The binder covered a patch of β-strands and flanking loops on a YdhG-like domain-containing protein from Anaerolineae, a surface that mixed aromatic and charged side chains. All structures and binding effects described here were computed, and none was measured.

Target sequence: MTDYAVSENEQVQQFLDDLMATDIDKYEIVQQARHIMLACHPQADETIKYGGILFALDEDFGGLFVSKHHVKFDFTQGYKLDDPENLLEGSGEFRRHLKFKSEADVTEKQLRFFIEQAES

Starting binder, a 63-residue minibinder: SDEEDDIELFRNFVRYGEREIALFEALKRAGASEEAIQEAASNVRELKQMMKDMGGYEIYLNQ

The two are predicted to dock like this:
């Protein structure tokens, strides 16, 4: 049983609690991704905007958005990330993302590898 | 499908954008603080960037 950190932002924690009650599979994906983000950057600021969890370091870093069939981790400056295996998705000028359909995808699509590049 | 999810998320961002634009205009008309006006404008710019990077944005805007 994984014991995820409680968010210091009450709106974020309410979002997580609601998700746990309504879609346990997406909840686990979100919490796994969030765990990695906070483990790599413990001082990351968490907020709710646009129906998702947004993370900021010095500037906006990215966010988690839940859909019916996947969870998306969006990178605000994803175009700057080193992506030697071409895992990132997105056709825009700046943003890139990863899509997770299961908890295994969080590891298999190497979320930590990309999160660790922040401020490097 | 992933495409259906992307379209749904895009539509959500459109709705958030409409709210932020309306807020921006209301704050300007009311003579609100520059800080409040700039925050609403910043949110509009952020949402436009998010939608533009998802694809389909140009099709929606050019219809």
């Amino acid at each position: 049983m994984t014991d995820y950190a409680v968010s210091e932002n009450e709106q974020v924690q309410q979002f997580l609690d609601d998700l746990m009650a309504t879609d346990i599979d997406k909840y686990e994906i979100v919490q796994q991704a969030r765990h990695i983000m906070l483990a790599c950057h413990p001082q990351a600021d968490e907020t709710i905007k646009y129906g998702g969890i947004l993370f900021a370091l010095d500037e906006d870093f990215g966010g988690l958005f839940v859909s019916k069939h996947h969870v998306k981790f969006d990178f605000t400056q994803g175009y700057k990330l080193d992506d030697p295996e071409n895992l990132l998705e997105g056709s825009g000028e700046f943003r890139r993302h990863l899509k997770f359909k299961s908890e295994a995808d969080v590891t298999e699509k190497q979320l930590r590898f990309f999160i660790e590049q922040a401020e490097s | 499908s992933d495409e259906e999810d992307d379209i749904e998320l895009f539509r959500n961002f459109v709705r958030y954008g409409e709210r932020e634009i309306a807020l921006f205009e209301a704050l300007k008309r009311a003579g609100a603080s520059e800080e409040a006006i700039q925050e609403a404008a910043s949110n509009v710019r952020e949402l436009k960037q998010m939608m533009k990077d998802m694809g389909g944005y140009e099709i929606y805007l050019n219809q």

At the start, binder helix 1 ran from target His69 and His70, past Lys72 and Phe65, to Tyr50. Helix 2 also lay against target Tyr50 and extended to the Gly92–Arg95 loop. Each new design was made from, and compared with, the best one so far, called the working design.

## Design 1: Asn43→Lys

Asn43→Lys, in binder helix 2, was predicted to destabilize the complex severely. The asparagine had hydrogen-bonded to target Lys49 and Tyr50, whereas the lysine variant could not be placed reliably on the target. A longer, positive side chain beside Lys49 may have added repulsion while forfeiting those bonds.

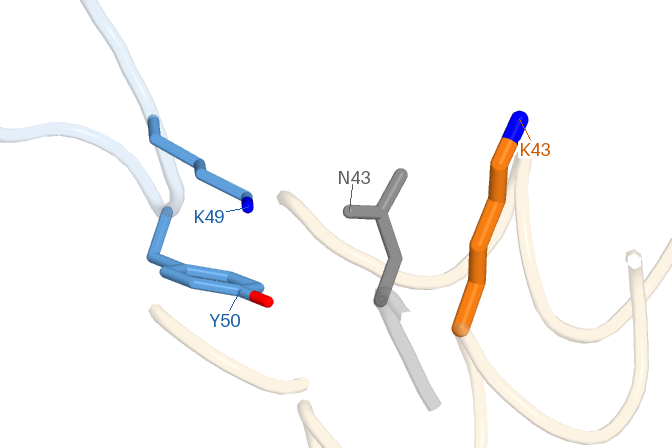
Asn43→Lys beside target Lys49 and Tyr50, with the old side chain in gray, the new one in orange and target residues in blue. Dashes in these pictures mark polar contacts in a single prediction; the text goes by what most predictions agree on, which may be fewer bonds.

## Design 2: Asn12→Ser, Glu35→Ala, Glu46→Gln

With Asn12→Ser, Glu35→Ala and Glu46→Gln, the binder came out ahead in the prediction. Binder positions 12 and 35 made no stable target contact before or after. In helix 2, Glu46 had formed a salt bridge with target Lys49 but sat near the like-charged Asp60. Gln46 gave up the bridge, hydrogen-bonded to Asp60, and kept the hydrogen bond and packing with Tyr50. Binder Asp2 also gained packing against target His70, and Asn43 a backbone hydrogen bond with Tyr50.

Relief of charge repulsion was a plausible cause, although no substitution was tested alone. All three entered the working design.

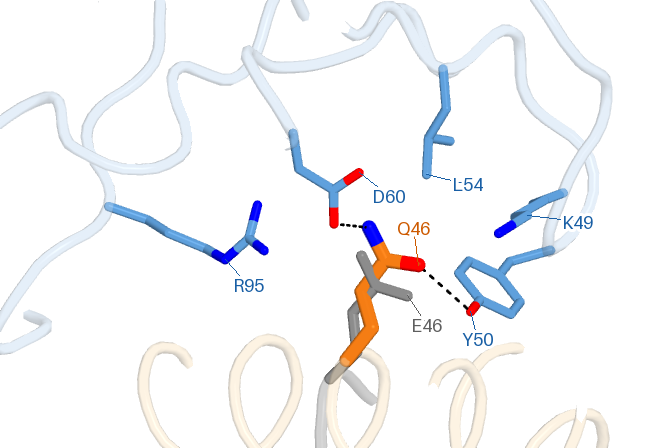
Glu46→Gln among target Lys49, Tyr50, Leu54, Asp60 and Arg95.

## Design 3: Glu18→Lys

The predicted effect of Glu18→Lys, in binder helix 1, was positive. Neither side chain held a contact with the target, so the interface did not explain the gain from this charge reversal. Lys18 was carried forward.

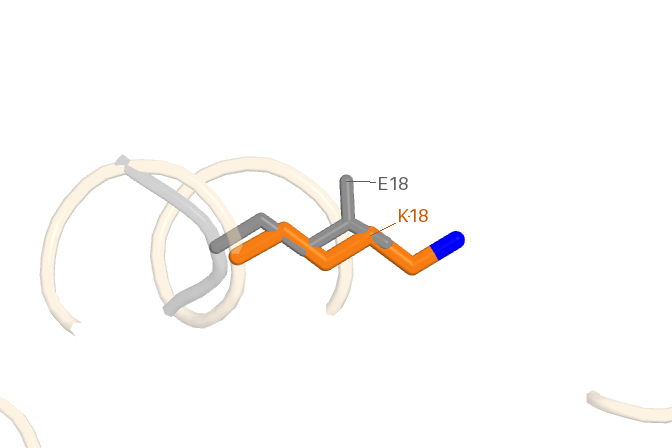
Glu18→Lys, with no target residue close enough to be drawn.

## Design 4: Asp53→Asn

Asp53→Asn, near the end of binder helix 2, was computed to be unfavorable. The aspartate had packed against target Gly92, Phe94 and Arg95 and hydrogen-bonded to the backbone of Glu93, Phe94 and Arg95. The asparagine bonded to the Gly92 backbone instead and packed only against Arg95, while binder Asn43 lost its backbone bond with target Tyr50. The loop probably presented backbone NH groups, which suit a carboxylate better than a neutral amide. Asp53 stayed.

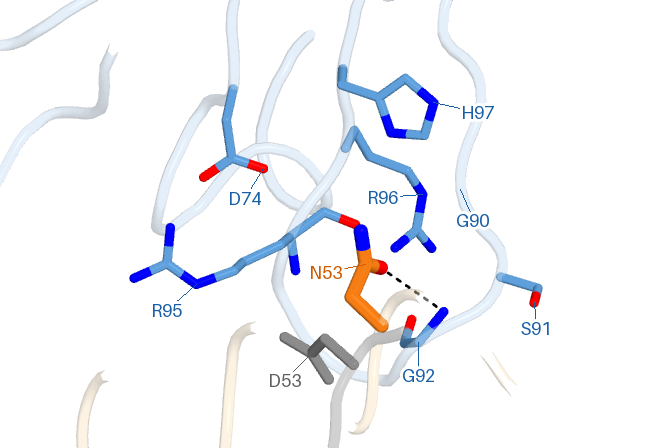
Asp53→Asn near target Asp74, Gly92, Arg95 and His97.

## Design 5: Leu9→Trp, Gln46→Trp, Met54→Glu

The modelled interaction became much weaker with Leu9→Trp, Gln46→Trp and Met54→Glu. Trp9, in binder helix 1, packed against target Phe65 and Lys72 as the leucine had. Trp46 touched target Tyr50, Leu54, Asp60, Phe65 and Arg95 but lacked the glutamine's hydrogen bonds. In the loop after helix 2, binder Met54 had grazed target Lys72, and Glu54 made no lasting contact.

Binder Met50 lost its packing against target Tyr50 and Phe65, and Asn43 its backbone bond with Tyr50. The bulky rings may have crowded out existing contacts, but the loss could not be assigned to one substitution. The set was discarded.

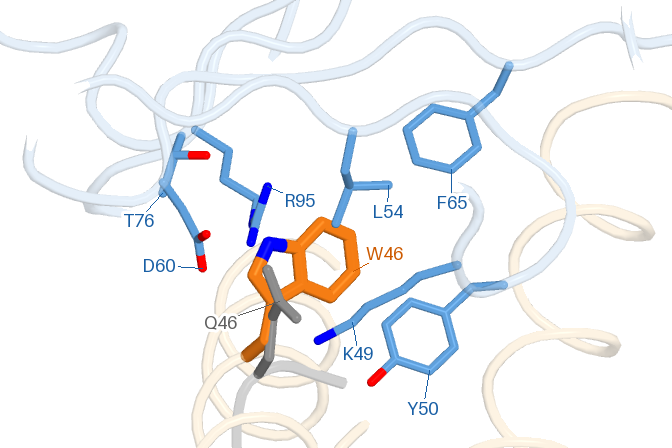
Gln46→Trp among target Tyr50, Leu54, Asp60, Phe65 and Arg95.

## Design 6: Leu9→Lys, Leu47→Gln, Gln49→Met

The combination of Leu9→Lys, Leu47→Gln and Gln49→Met came out far behind in the prediction, with no dependable binding arrangement. Binder Leu9 had rested on target Phe65 and Lys72, Leu47 on Tyr50, and Gln49 on Arg95, to which it also hydrogen-bonded. The substitutions put polar groups on the aromatic patch, brought a positive charge toward Lys72 and removed a hydrogen-bonding amide. Any of these could have contributed, and none was kept.

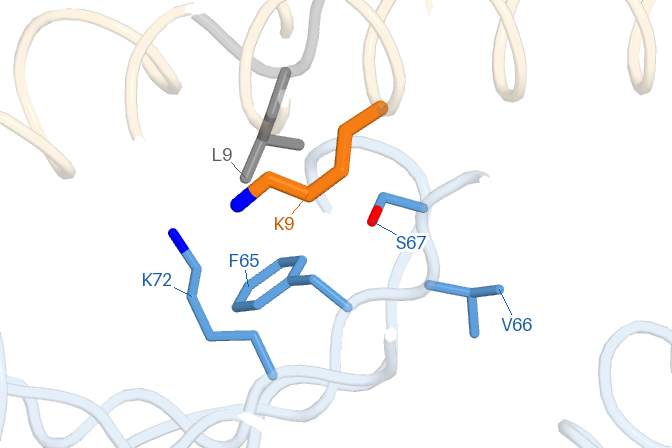
Leu9→Lys near target Phe65, Val66, Ser67 and Lys72.

## Design 7: Asp2→Glu, Leu9→Lys, Asp53→Ser

Together, Asp2→Glu, Leu9→Lys and Asp53→Ser were computed to be highly unfavorable, and the binder's position became uncertain. Binder Asp2 had hydrogen-bonded and packed with target His70 and formed a salt bridge with Lys101. Glutamate kept that charge at a longer reach, while serine removed the carboxylate facing the target's Gly92–Arg95 loop. Leu9→Lys was shared with Design 6, which made it a suspect without isolating it. The working design was unchanged.

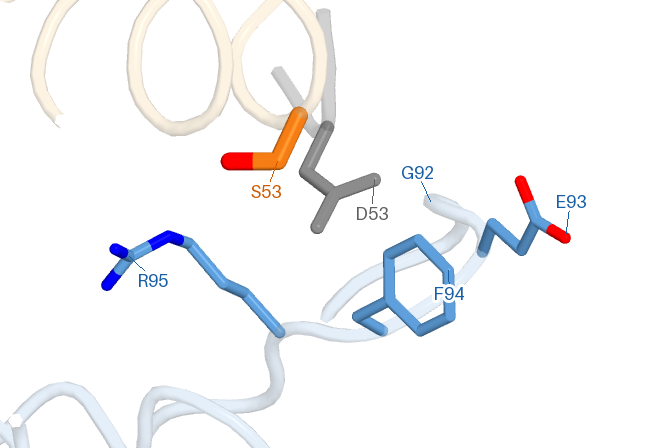
Asp53→Ser beside target Gly92, Glu93, Phe94 and Arg95, with the variant overlaid on the earlier design's pose.

## Design 8: Asp53→Glu

Asp53→Glu was predicted to stabilize the complex. The glutamate preserved the packing against target Gly92, Phe94 and Arg95 and the hydrogen bonds to the Glu93–Arg95 backbone. Its neighbor, binder Met54, now packed against target Phe65 and Asp74 and made a backbone hydrogen bond with Lys72, although Asn43 lost its backbone bond with Tyr50. The extra methylene may have let the carboxylate hold the loop while Met54 settled onto the strands. Glu53 joined the working design.

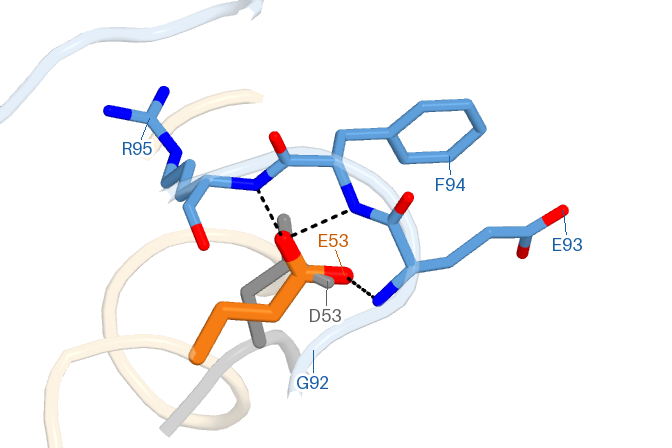
Asp53→Glu beside target Gly92, Glu93, Phe94 and Arg95.

## Design 9: Met54→Val

Met54→Val weakened the modelled interaction. The valine kept the backbone hydrogen bond with target Lys72 and the packing against Asp74, but it touched Arg95 in place of Phe65. Its short, branched side chain apparently could not reach the aromatic ring as methionine had, and Met54 was retained.

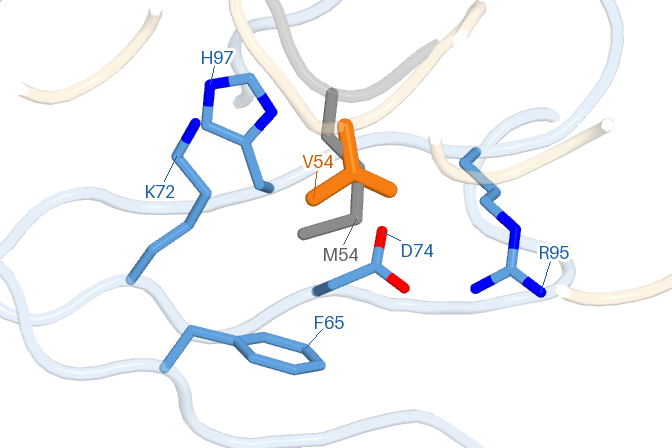
Met54→Val among target Phe65, Lys72, Asp74, Arg95 and His97.

## Design 10: Leu47→Pro, Met54→Ile, Glu58→Thr

Leu47→Pro, Met54→Ile and Glu58→Thr had a large negative predicted effect, and no trustworthy model of the complex emerged. In the working design, binder Leu47 packed against target Tyr50, Met54 against Phe65 and Asp74, and Glu58, in helix 3, hydrogen-bonded to Ser91. Proline, which lacks a backbone NH, could have distorted helix 2, and the two branched replacements had less reach than the originals. Their effects could not be separated, and all were dropped.

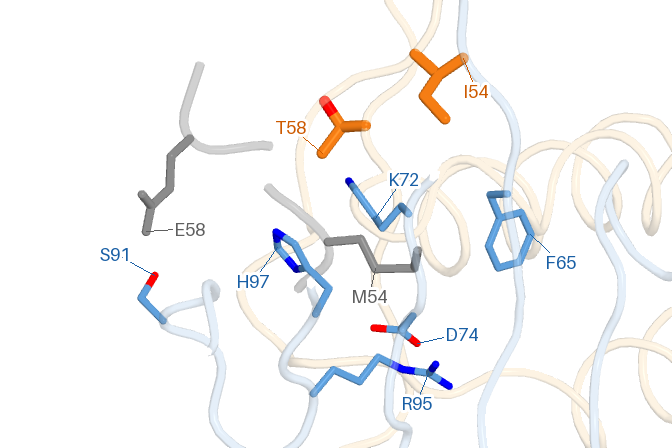
Met54→Ile and Glu58→Thr near target Phe65, Lys72, Asp74, Ser91 and Arg95, with the variant superimposed on the earlier design's pose.

## Design 11: Glu53→Thr

On its own, Glu53→Thr was predicted to destabilize the complex greatly. The glutamate had engaged the target's Glu93–Arg95 backbone, whereas the threonine variant found no convincing fit. A short, neutral hydroxyl side chain was presumably a poor substitute for a carboxylate, consistent with the smaller loss seen for asparagine. Glu53 remained.

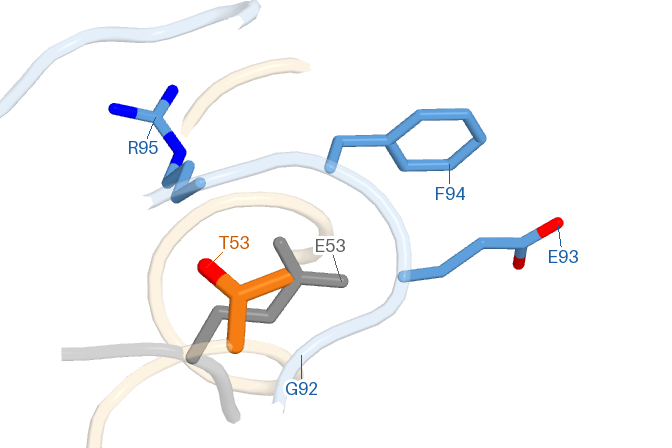
Glu53→Thr beside target Gly92, Glu93, Phe94 and Arg95, with the variant placed on the earlier design's pose.

## Design 12: Leu61→Tyr

Leu61→Tyr, in binder helix 3, left the modelled interaction essentially unchanged. Neither residue made a persistent target contact, which probably explained why the aromatic ring was tolerated. The working design kept leucine.

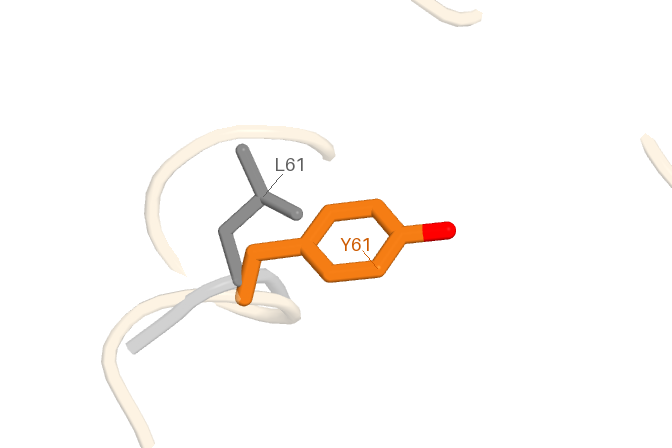
Leu61→Tyr, with no target residue near enough to be shown.

## Design 13: Asp6→Trp

Asp6→Trp, in binder helix 1, put the design far behind in the prediction. The aspartate had formed salt bridges with target Lys72 and Lys99, and with tryptophan the binding geometry was unresolved. A large, neutral ring could not balance those lysines and may also have been too bulky. It was not adopted.

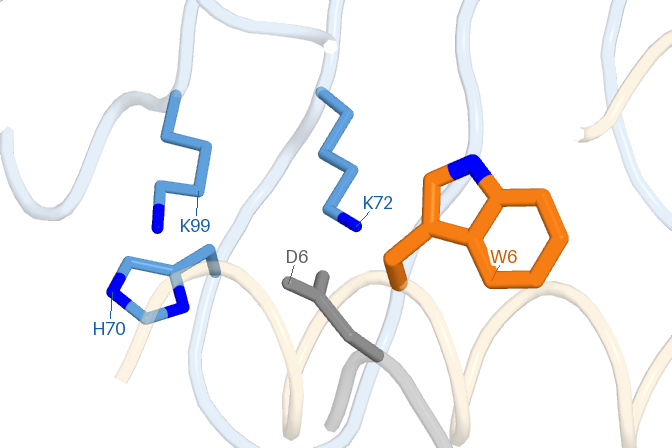
Asp6→Trp near target His70, Lys72 and Lys99.

## Design 14: Phe13→His, Glu25→Arg, Gln46→Glu

The predicted effect of Phe13→His, Glu25→Arg and Gln46→Glu was negative. In binder helix 1, Phe13 had packed against both target Tyr50 and Phe65, but histidine kept only Phe65. Position 25 stayed out of contact. Glu46 retained its Tyr50 contacts and formed a salt bridge with target Arg95, but traded the hydrogen bond to Asp60 for a close approach of like charges.

Binder Tyr16 gained packing against target Gly51, while Asp2 lost its packing against His70, and Asp6 and Leu9 both lost Lys72. The result agreed with Design 2 in suggesting a preference for glutamine at 46, again without isolating it. None of the three was carried forward.

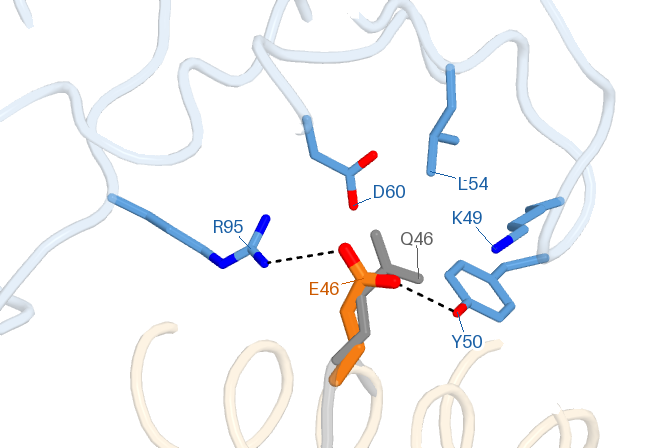
Gln46→Glu among target Lys49, Tyr50, Leu54, Asp60 and Arg95.

## Design 15: Glu4→Phe

Glu4→Phe, near the start of binder helix 1, was computed to be strongly unfavorable. The glutamate had only brushed target His69, and the phenylalanine made no consistent contact. Binder Asp2 lost its hydrogen bond and packing with target His70, and Asn43 its packing against Tyr50, while Tyr16 gained contact with Gly51. The substitution may have shifted the helix, though the slight direct contact hardly accounted for so large an effect. Glu4 stayed.

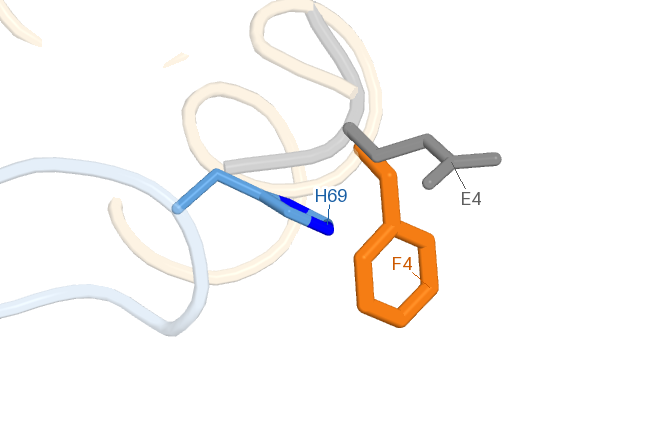
Glu4→Phe beside target His69.

## Design 16: Asp6→His

With Asp6→His, the modelled interaction weakened sharply, and the binder could not be located on the target with any certainty. Histidine, smaller than tryptophan, likewise lacked the negative charge needed for the salt bridges to target Lys72 and Lys99. The two results suggested that the charge mattered, although both rings were also larger than aspartate. Asp6 was retained.

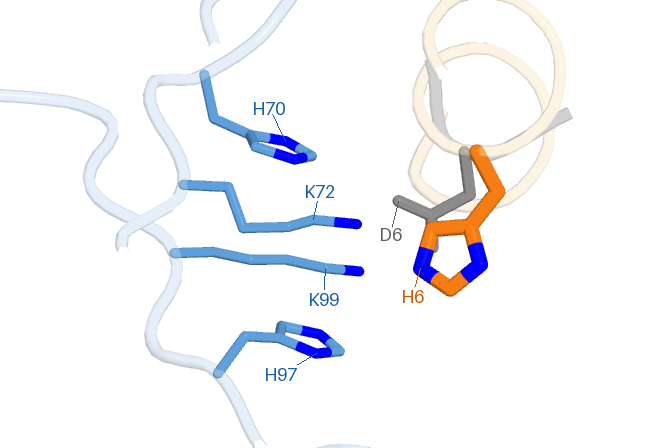
Asp6→His near target His70, Lys72, His97 and Lys99.

## Design 17: Ser1→Leu, Asn43→Glu, Met54→Tyr

Ser1→Leu, Asn43→Glu and Met54→Tyr were together predicted to destabilize the complex substantially, leaving its structure in doubt. Binder Ser1 had made a backbone hydrogen bond with target His69, Asn43 had bonded to Lys49 and Tyr50, and Met54 had packed against Phe65 and Asp74. Since lysine at 43 had also fared badly, that site may have needed a compact amide more than either charge, but the leucine or the bulky tyrosine could equally have been responsible. The set was rejected.

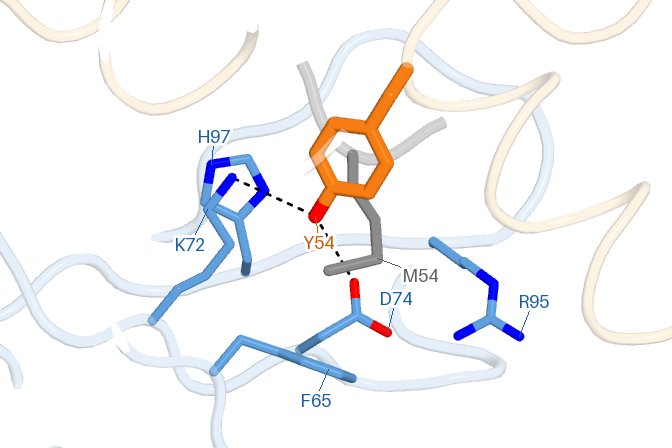
Met54→Tyr among target Phe65, Lys72, Asp74, Arg95 and His97.

## The resulting binder

Design 8 was the best overall, combining Asn12→Ser, Glu18→Lys, Glu35→Ala, Glu46→Gln and Asp53→Glu. It came out far ahead of the starting binder in the prediction, and its interface was modelled with confidence.

Final sequence: SDEEDDIELFRSFVRYGKREIALFEALKRAGASEAAIQEAASNVRQLKQMMKEMGGYEIYLNQ

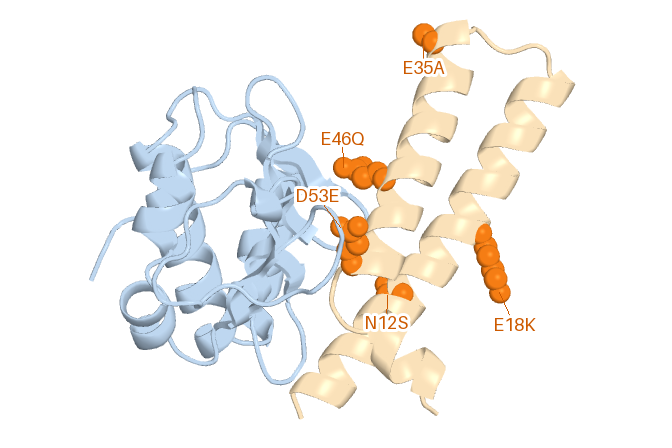
The final complex, with the target in pale blue, the binder in pale orange and side chains that differ from the start as orange spheres.

## What the predictions favored

The predictions favored a nonpolar center, with binder Leu9, Phe13, Tyr16, Leu47, Met50 and Met54 covering target Tyr50 and Phe65. Long, flexible methionine outperformed valine at 54, while the evidence at 9, 13 and 47 came only from combined substitutions.

Around that center, they favored carboxylates at binder position 6, facing target Lys72 and Lys99, and at 53, facing the Glu93–Arg95 backbone, where glutamate did best. Binder Asp2 and Asp5 held the target's His69–His70 loop, although neither was tested alone. Neutral amides suited the Tyr50 edge: asparagine at 43 and, less certainly, glutamine at 46 beside target Asp60.

The predictions disfavored neutral residues at binder positions 6 and 53, lysine at 43 and phenylalanine at 4. With less certainty, they also argued against polar or oversized residues in the nonpolar center, proline in helix 2, and a negative charge next to target Asp60.